# Shaping a minibinder for the GXWXG protein of Rhodococcus hoagii

The target, the GXWXG protein or one domain of it: MNVRDEVAALRARTDRIDPRELDSIWDRLAPCRPVDLIGYRWRGFDFDTGHRTSGLLRRAHWYGKAFASESDVQPLLCRSEDGQLFSDIGTGHGEASLWEVVFRGEVTATMVYDGMPVFDHFKKVDDDTVIGVMNGKGTLVFDGGEHFWFGLERDVAL

The starting binder, 73 residues long: MEGYTLFVALAKHEDPSKPPLLVLVNAPKDATEEELRKLMEEALEEAGVENYYIAKILGGDPPKTIPELKKER

In silico complex, binder last:
Amino acid sequence: MNVRDEVAALRARTDRIDPRELDSIWDRLAPCRPVDLIGYRWRGFDFDTGHRTSGLLRRAHWYGKAFASESDVQPLLCRSEDGQLFSDIGTGHGEASLWEVVFRGEVTATMVYDGMPVFDHFKKVDDDTVIGVMNGKGTLVFDGGEHFWFGLERDVAL
Amino acid sequence: MEGYTLFVALAKHEDPSKPPLLVLVNAPKDATEEELRKLMEEALEEAGVENYYIAKILGGDPPKTIPELKKER
Repeated sequence: MNVRDEVAALRARTDRIDPRELDSIWDRLAPCRPVDLIGYRWRGFDFDTGHRTSGLLRRAHWYGKAFASESDVQPLLCRSEDGQLFSDIGTGHGEASLWEVVFRGEVTATMVYDGMPVFDHFKKVDDDTVIGVMNGKGTLVFDGGEHFWFGLERDVAL
Repeated sequence: MEGYTLFVALAKHEDPSKPPLLVLVNAPKDATEEELRKLMEEALEEAGVENYYIAKILGGDPPKTIPELKKER
């Protein structure tokens, strides 16, 4: 089974996912470049590993992220009750920027929050899908010693 | 790991037209600059990154200065 099919299978899972399954998949993904993300709005999804961030994003009605340029990233596009998208700048203490970062032995595109030490590293599943892993300082990002794992699907051009 | 935190560095290419990189390492909170630089240089080597040097170690905290550092040479 190729890694693209394995990701699709994890997205269809109805039981708790062991984060080590995601670590194994991550190692086989291609590095993501900033150019792979820029120019688009991306719809977010997560993996049910039990990480508290899933609940936080659900309560905030998180839709996804938009990457207008390396210096103009909206990490927390959320849906209001009237169905409109807005950029939440309270939760992330501002917005974000996009960098190339050395992580786990390779260089990959990473979103960095402007106002807190949180780093979302990305690797490619294909042109329309990336997997993200949230990194950063201790209790801000880790739950039981585990990273938060999520994904983005390409939505619309900006 | 207790007593460890994340440190961030700006790495620049020897050719100033090349884009900068960030390097992230987990290290003891009391790590010296020399110890951090060594870990960060090892991380660059592990990633196969050549011709970059550690230009600035950011400690643990200043994410709001990172976009501005992208503009520095």

The site spans target strands that include W99 to V102 and F119, with loops around E70, G105, D114 to P117 and K137. The binder's second strand pairs with the backbone of target E100 and V102, while its first strand and two helices cover nearby side chains.

All structures and binding changes here are computed, not measured. Each round makes substitutions in the current lead, the best design so far.

## Round 1

Is the L22A/A47Q variant predicted to bind worse? Yes, far worse, and the starting design stays. No reliable bound arrangement emerges. Binder L22 normally rests on target W99 and V101 from the paired strand, and helix residue A47 sits against target G105 and E106. Alanine may leave a hollow and glutamine may crowd the loop, but their effects cannot be separated.

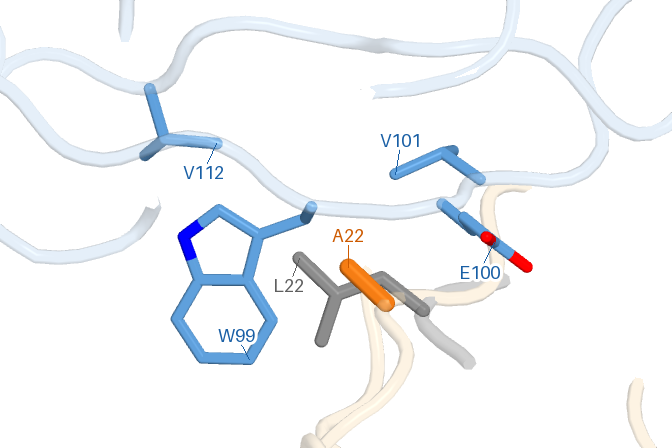
L22A near target W99, E100, V101 and V112, with the old side chain gray, the new one orange and target residues blue. Only one of the repeated predictions is pictured each time, with dashes for its possible hydrogen bonds; only those that persist from model to model count as bonds in the text.

## Round 2

What is the expected effect of P67K/K70M? Stronger binding, so both carry forward. On the binder's second helix, K67 now rests against target D114, which proline only grazed. M70 gives up lysine's salt bridge to target E70 and hydrogen bond to L98, but lies against E70, S71, S97 and W99. Binder R73 picks up the L98 backbone bond and touches W99. The broader packing plausibly outweighs the lost charge pair.

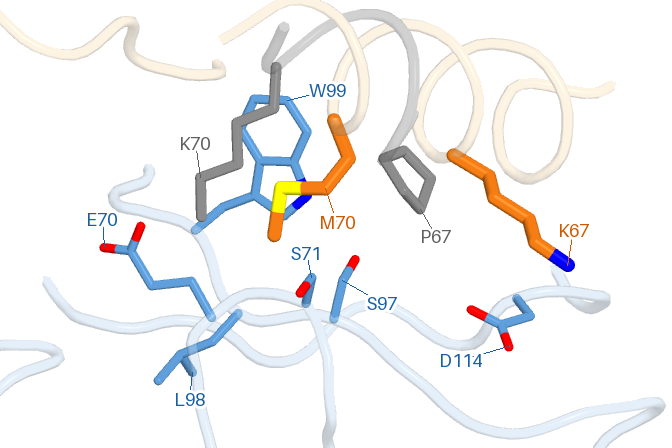
K70M and P67K with target E70, S71, S97, L98, W99 and D114.

## Round 3

Is predicted binding worse or better with F7H/P63W? Better, and this becomes the current lead. Binder position 7, on the first strand, makes no lasting target contact either way. W63, on the second helix, meets target G115, M116 and P117 as proline did, perhaps covering them more fully. Binder L24 also gains a backbone hydrogen bond with target V102, while R73 loses its bond to target L98.

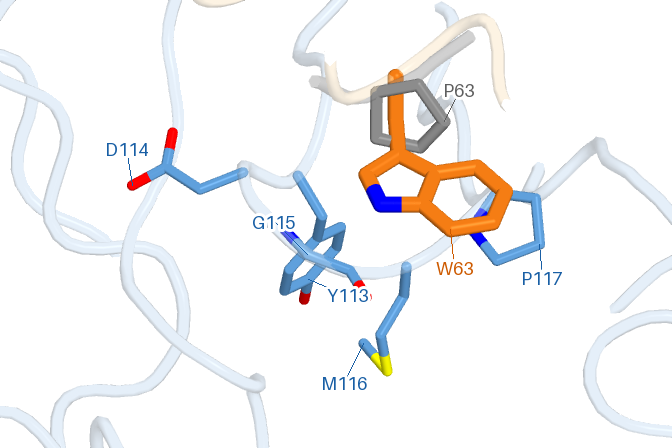
P63W beside target Y113 to P117.

## Round 4

Which should bind more tightly, P19R/E46R or the current lead? Neither; they look equivalent, so the lead stays. In a binder loop, R19 forms salt bridges with target E70 and E100, where proline hardly reached E100. On the first helix, R46 loosens the contact with target G105. Exposed salt bridges often add little, because water already satisfies the charges.

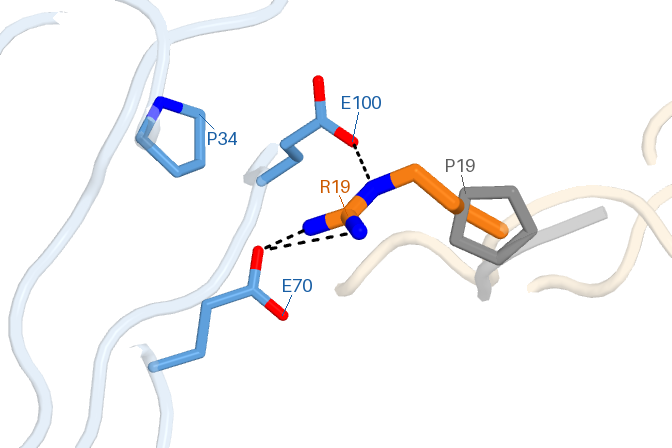
P19R with target P34, E70 and E100.

## Round 5

Is L21I/L22M/L69A expected to weaken binding? Yes, and it is dropped. On the binder's paired strand, I21 keeps target E100 but loses V107, while M22 preserves leucine's contacts. On the second helix, A69 scarcely reaches target W99, which leucine covered. Despite some gains elsewhere, binder W63, I66 and K67 also lose contacts. Thinner hydrophobic cover is a likely cause.

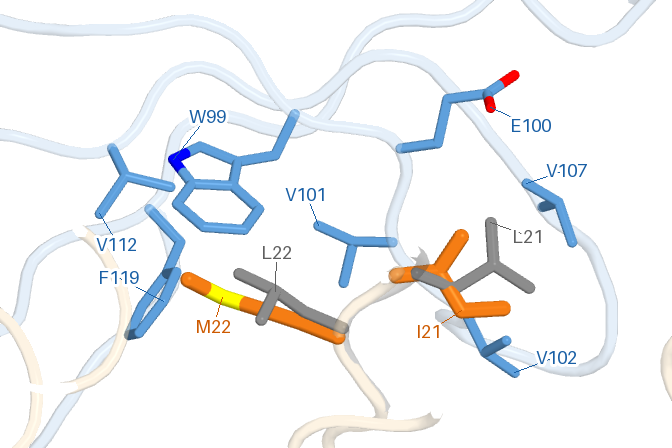
L22M and L21I with target W99 to V102, V107, V112 and F119.

## Round 6

How is L6Y/A47P expected to affect binding? It weakens it greatly, so the lead stands. On the binder's first strand, Y6 adds target P117 to leucine's contacts with F119, G136 and K137. However, P47 loses target G105 and E106, and binder L21 and I66 shed contacts too. Proline may distort the first helix, or tyrosine may push the binder out of position.

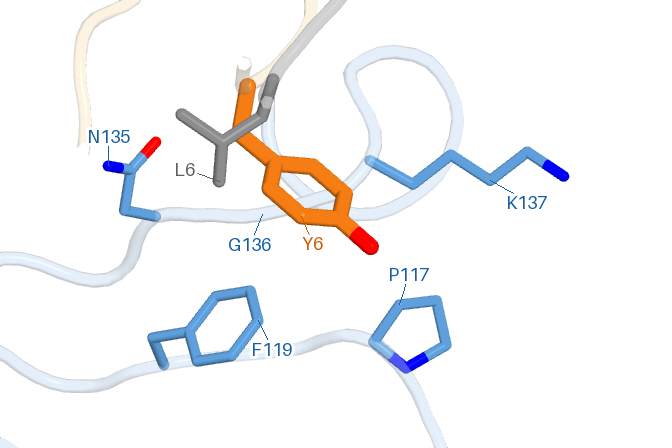
L6Y with target P117, F119 and N135 to K137.

## Round 7

Does L21N/K64S/K67W make modelled binding worse or better? Much worse, and none is kept. Binder N21 hydrogen-bonds to the target V101 backbone but loses V107. On the second helix, S64 loses a faint contact with target D114, and W67 cannot form the salt bridge lysine had there. Binder L24's backbone bond to target V102 also goes. The added hydrogen bond seems poor compensation for these losses.

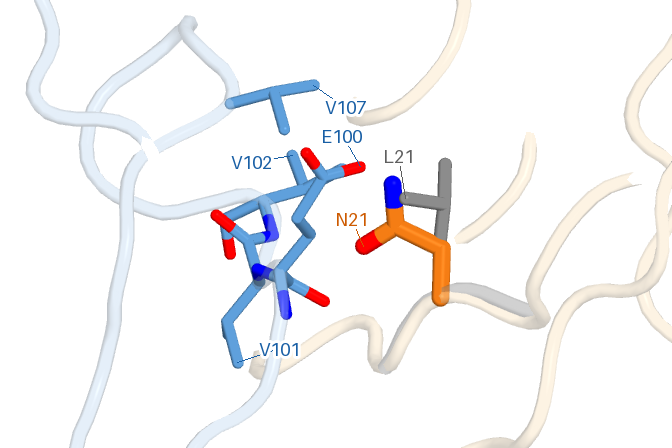
L21N with target E100 to V102 and V107.

## Round 8

Between L21A/V23I and the current lead, which is predicted to bind more tightly? The lead, which is retained. Both substitutions lie on the binder's paired strand. I23 touches target V102 just as valine did, whereas A21 loses V107 and only brushes E100. Every replacement of L21 so far has lost V107, suggesting that leucine's reach and shape matter.

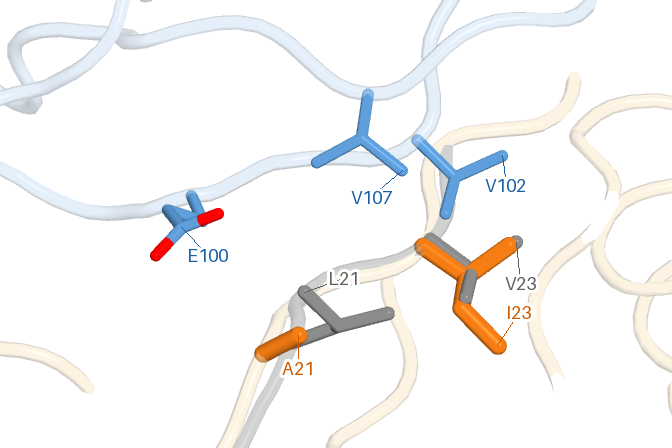
L21A and V23I with target E100, V102 and V107.

## Round 9

Is P19K/M40F/P62W predicted to bind worse? No, better, and all three carry forward. Binder P62, on the second helix, only skimmed target K137; W62 lies against P117, F119 and K137. K19 forms a salt bridge with target E70, and position 40, on the first helix, stays clear of the target. Binder L24's bond to target V102 and K67's salt bridge disappear. The new aromatic packing is a plausible source of the gain, though it is not tested alone.

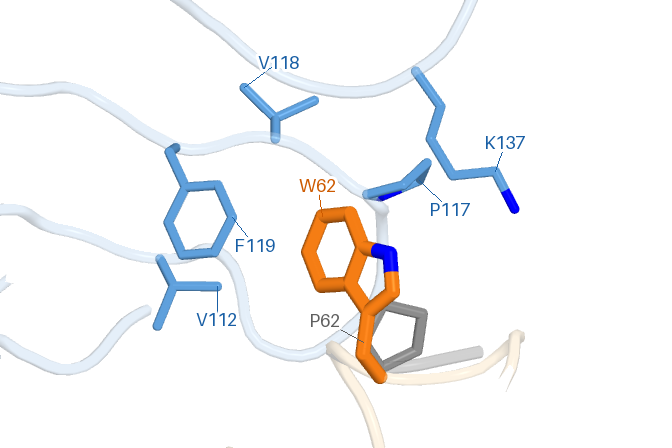
P62W with target V112, P117, V118, F119 and K137.

## Round 10

What should L24F/E46D do to binding? It is expected to diminish it, so the lead holds. Binder F24, on the paired strand, keeps target V101 and F119 and adds H121, but binder I66 loses F119. The shorter D46 barely reaches target G105. Although binder K67 regains its salt bridge, the bulky ring may disturb the fit around target F119.

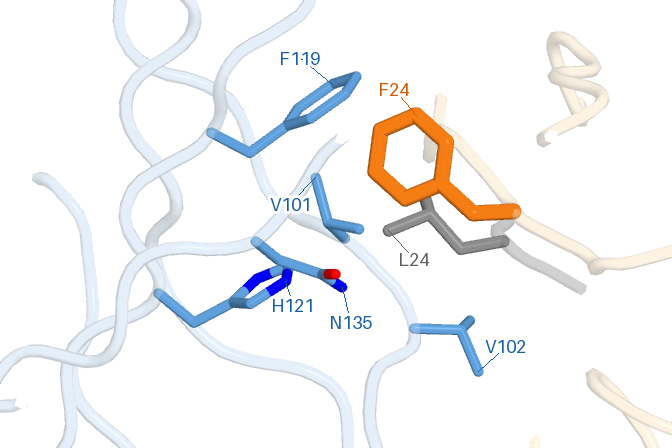
L24F with target V101, V102, F119, H121 and N135.

## Round 11

Is predicted binding worse or better with P20D/V23I/E46A? Neither, and the lead remains. Binder loop position 20 only grazes target W99 and E100 before and after. I23 retains target V102, and A46 eases off G105. With V23I tolerated here, L21A becomes the likelier cause of the decline in round 8.

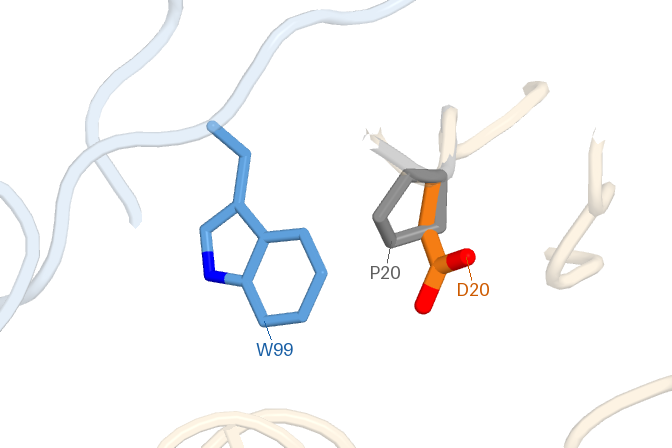
P20D near target W99.

## Round 12

Which has the tighter modelled binding, G60D/I66L or the current lead? They look alike, so nothing changes. In a binder loop, D60 turns a glancing contact with target K137 into a salt bridge and a hydrogen bond from its backbone. On the second helix, L66 covers target W99, V112 and F119 as isoleucine did. Again, extra charge pairing brings no evident benefit.

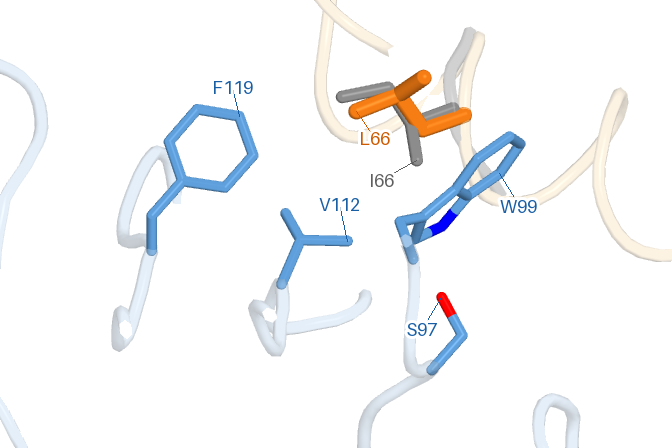
I66L with target S97, W99, V112 and F119.

## Round 13

Is L24P/R73Q expected to bind worse? No, about equally, and the lead stays. Binder P24 still meets target V101 and F119. Proline cannot donate a backbone hydrogen bond, but the lead already lacks that link to target V102. At the binder's tail, Q73 loses arginine's salt bridge to target E70 and most of its contact with W99, suggesting that both are dispensable.

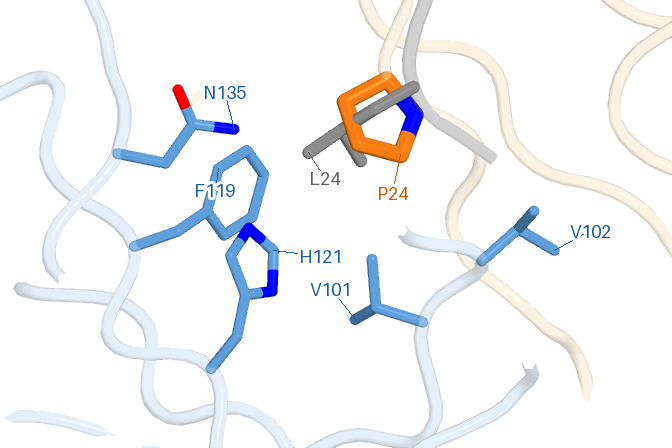
L24P with target V101, V102, F119, H121 and N135.

## Round 14

What effect is predicted for L24V/I66V/M70R? Essentially none, so it is not adopted. Binder V24 keeps leucine's contacts, adds target F103 and restores the backbone bond with V102. The smaller V66 loses target F119. R70 trades methionine's packing around target W99 for a salt bridge with D114. These gains and losses may cancel.

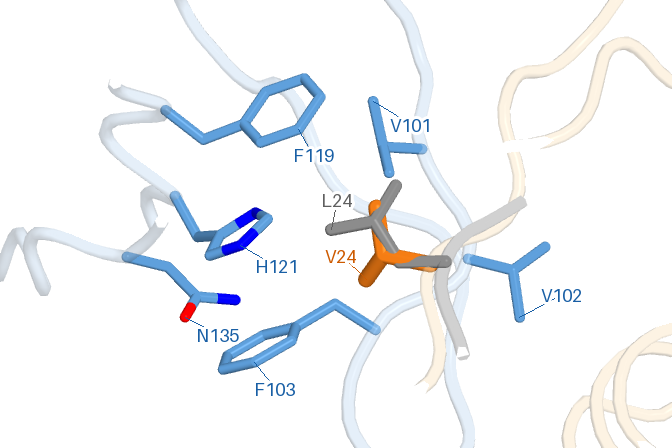
L24V with target V101 to F103, F119, H121 and N135.

## Round 15

Should binding be worse or better with A43F/W62M/I66V? Far worse in the prediction, and the lead is kept. On the binder's first helix, F43 skims target V102, as alanine did, plus R104 and G105. M62 loses target P117 and F119, keeping only K137, and V66 holds only V112. Since I66V was tolerated alongside W62 in round 14, losing tryptophan, or shrinking both residues together, is a likely cause. Crowding by F43 is also possible.

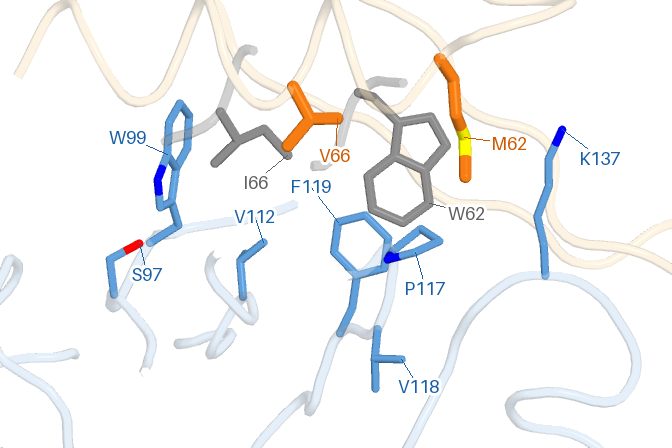
W62M and I66V with target S97, W99, V112, P117 to F119 and K137.

## Round 16

Which is predicted to hold the target more tightly, L44M/I66L or the current lead? Neither, so the lead continues. On the binder's first helix, M44 loses a marginal contact with target V102. L66 again preserves target W99, V112 and F119, although binder L69 slips off W99. Leucine appears to be a fair substitute at 66.

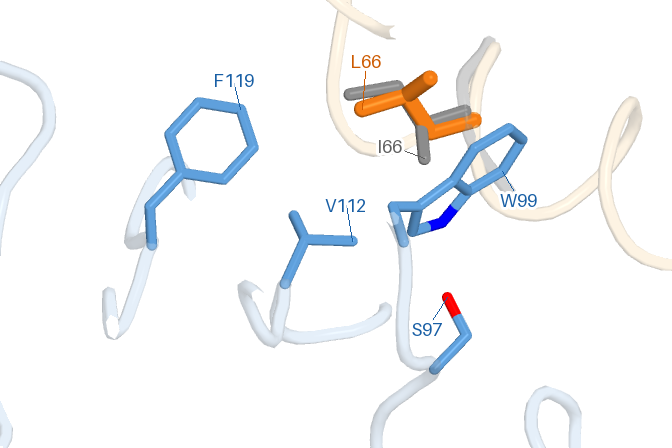
I66L among target S97, W99, V112 and F119.

## Round 17

Is A43M/I66L/M70H predicted to bind worse? No, about the same, and it is not carried forward. Binder M43 hardly touches target V102, like alanine, and L66 keeps isoleucine's contacts. H70 matches methionine's packing and adds hydrogen bonds to the backbone of target E70 and L98. Binder E46 and A47 lose contact with target G105 and E106 respectively, perhaps offsetting those bonds.

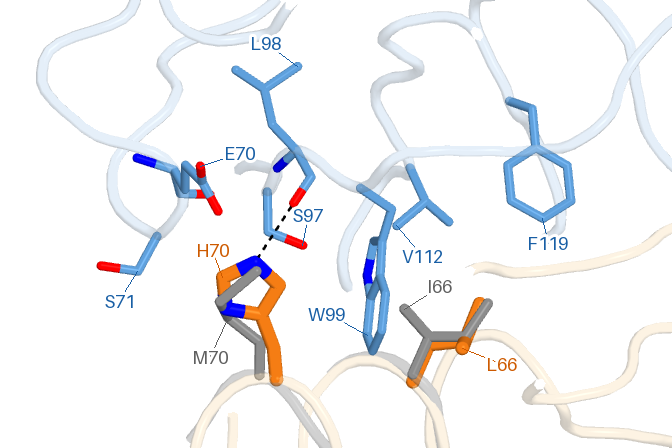
M70H and I66L with target E70, S71, S97 to W99, V112 and F119.

## The best design

The lead from round 9, carrying F7H/P19K/M40F/P62W/P63W/P67K/K70M, is the overall best. It is predicted to bind far better than the start, with a confidently modelled interface.

Its sequence: MEGYTLHVALAKHEDPSKKPLLVLVNAPKDATEEELRKLFEEALEEAGVENYYIAKILGGDWWKTIKELMKER

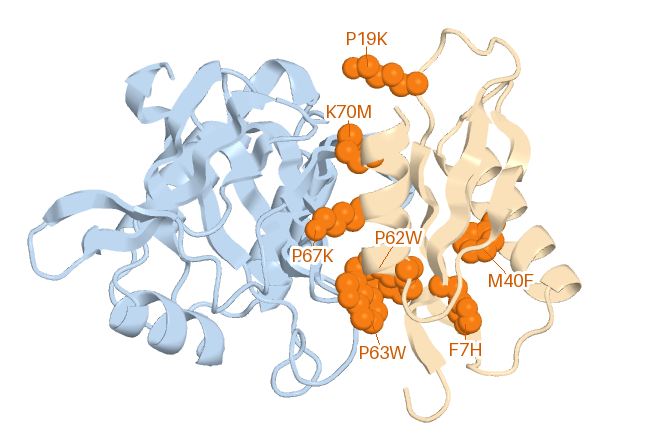
The final complex, target pale blue and binder pale orange, with side chains that differ from the start as orange spheres.

## What this target wants from a binder

The predictions favor a paired strand surrounded by hydrophobic packing. Binder L22 anchors the pairing with target E100 and V102 while covering W99 and V101. Leucine is preferred at 21, where it reaches target V107. Position 23 accepts valine or isoleucine, and 24 accepts leucine, valine or proline. Binder L6 and V8 help cover target F119.

On the binder's second helix, the predictions favor tryptophans at 62 and 63, over target P117 and its neighbors. Isoleucine or leucine at 66 spans target W99, V112 and F119, and lysine at 67 suits the acidic D114. Position 70 is more flexible: methionine belongs to the best design, but variants with histidine or arginine fare similarly.

The predictions argue against replacing binder L21 or shrinking 62 and 66 together. Designs with L22A, L24F, L69A, L6Y, K67W, or glutamine or proline in place of A47 also fare worse, though always alongside other substitutions. Extra salt bridges at the rim offer little expected gain by comparison with covering the target's nonpolar surface.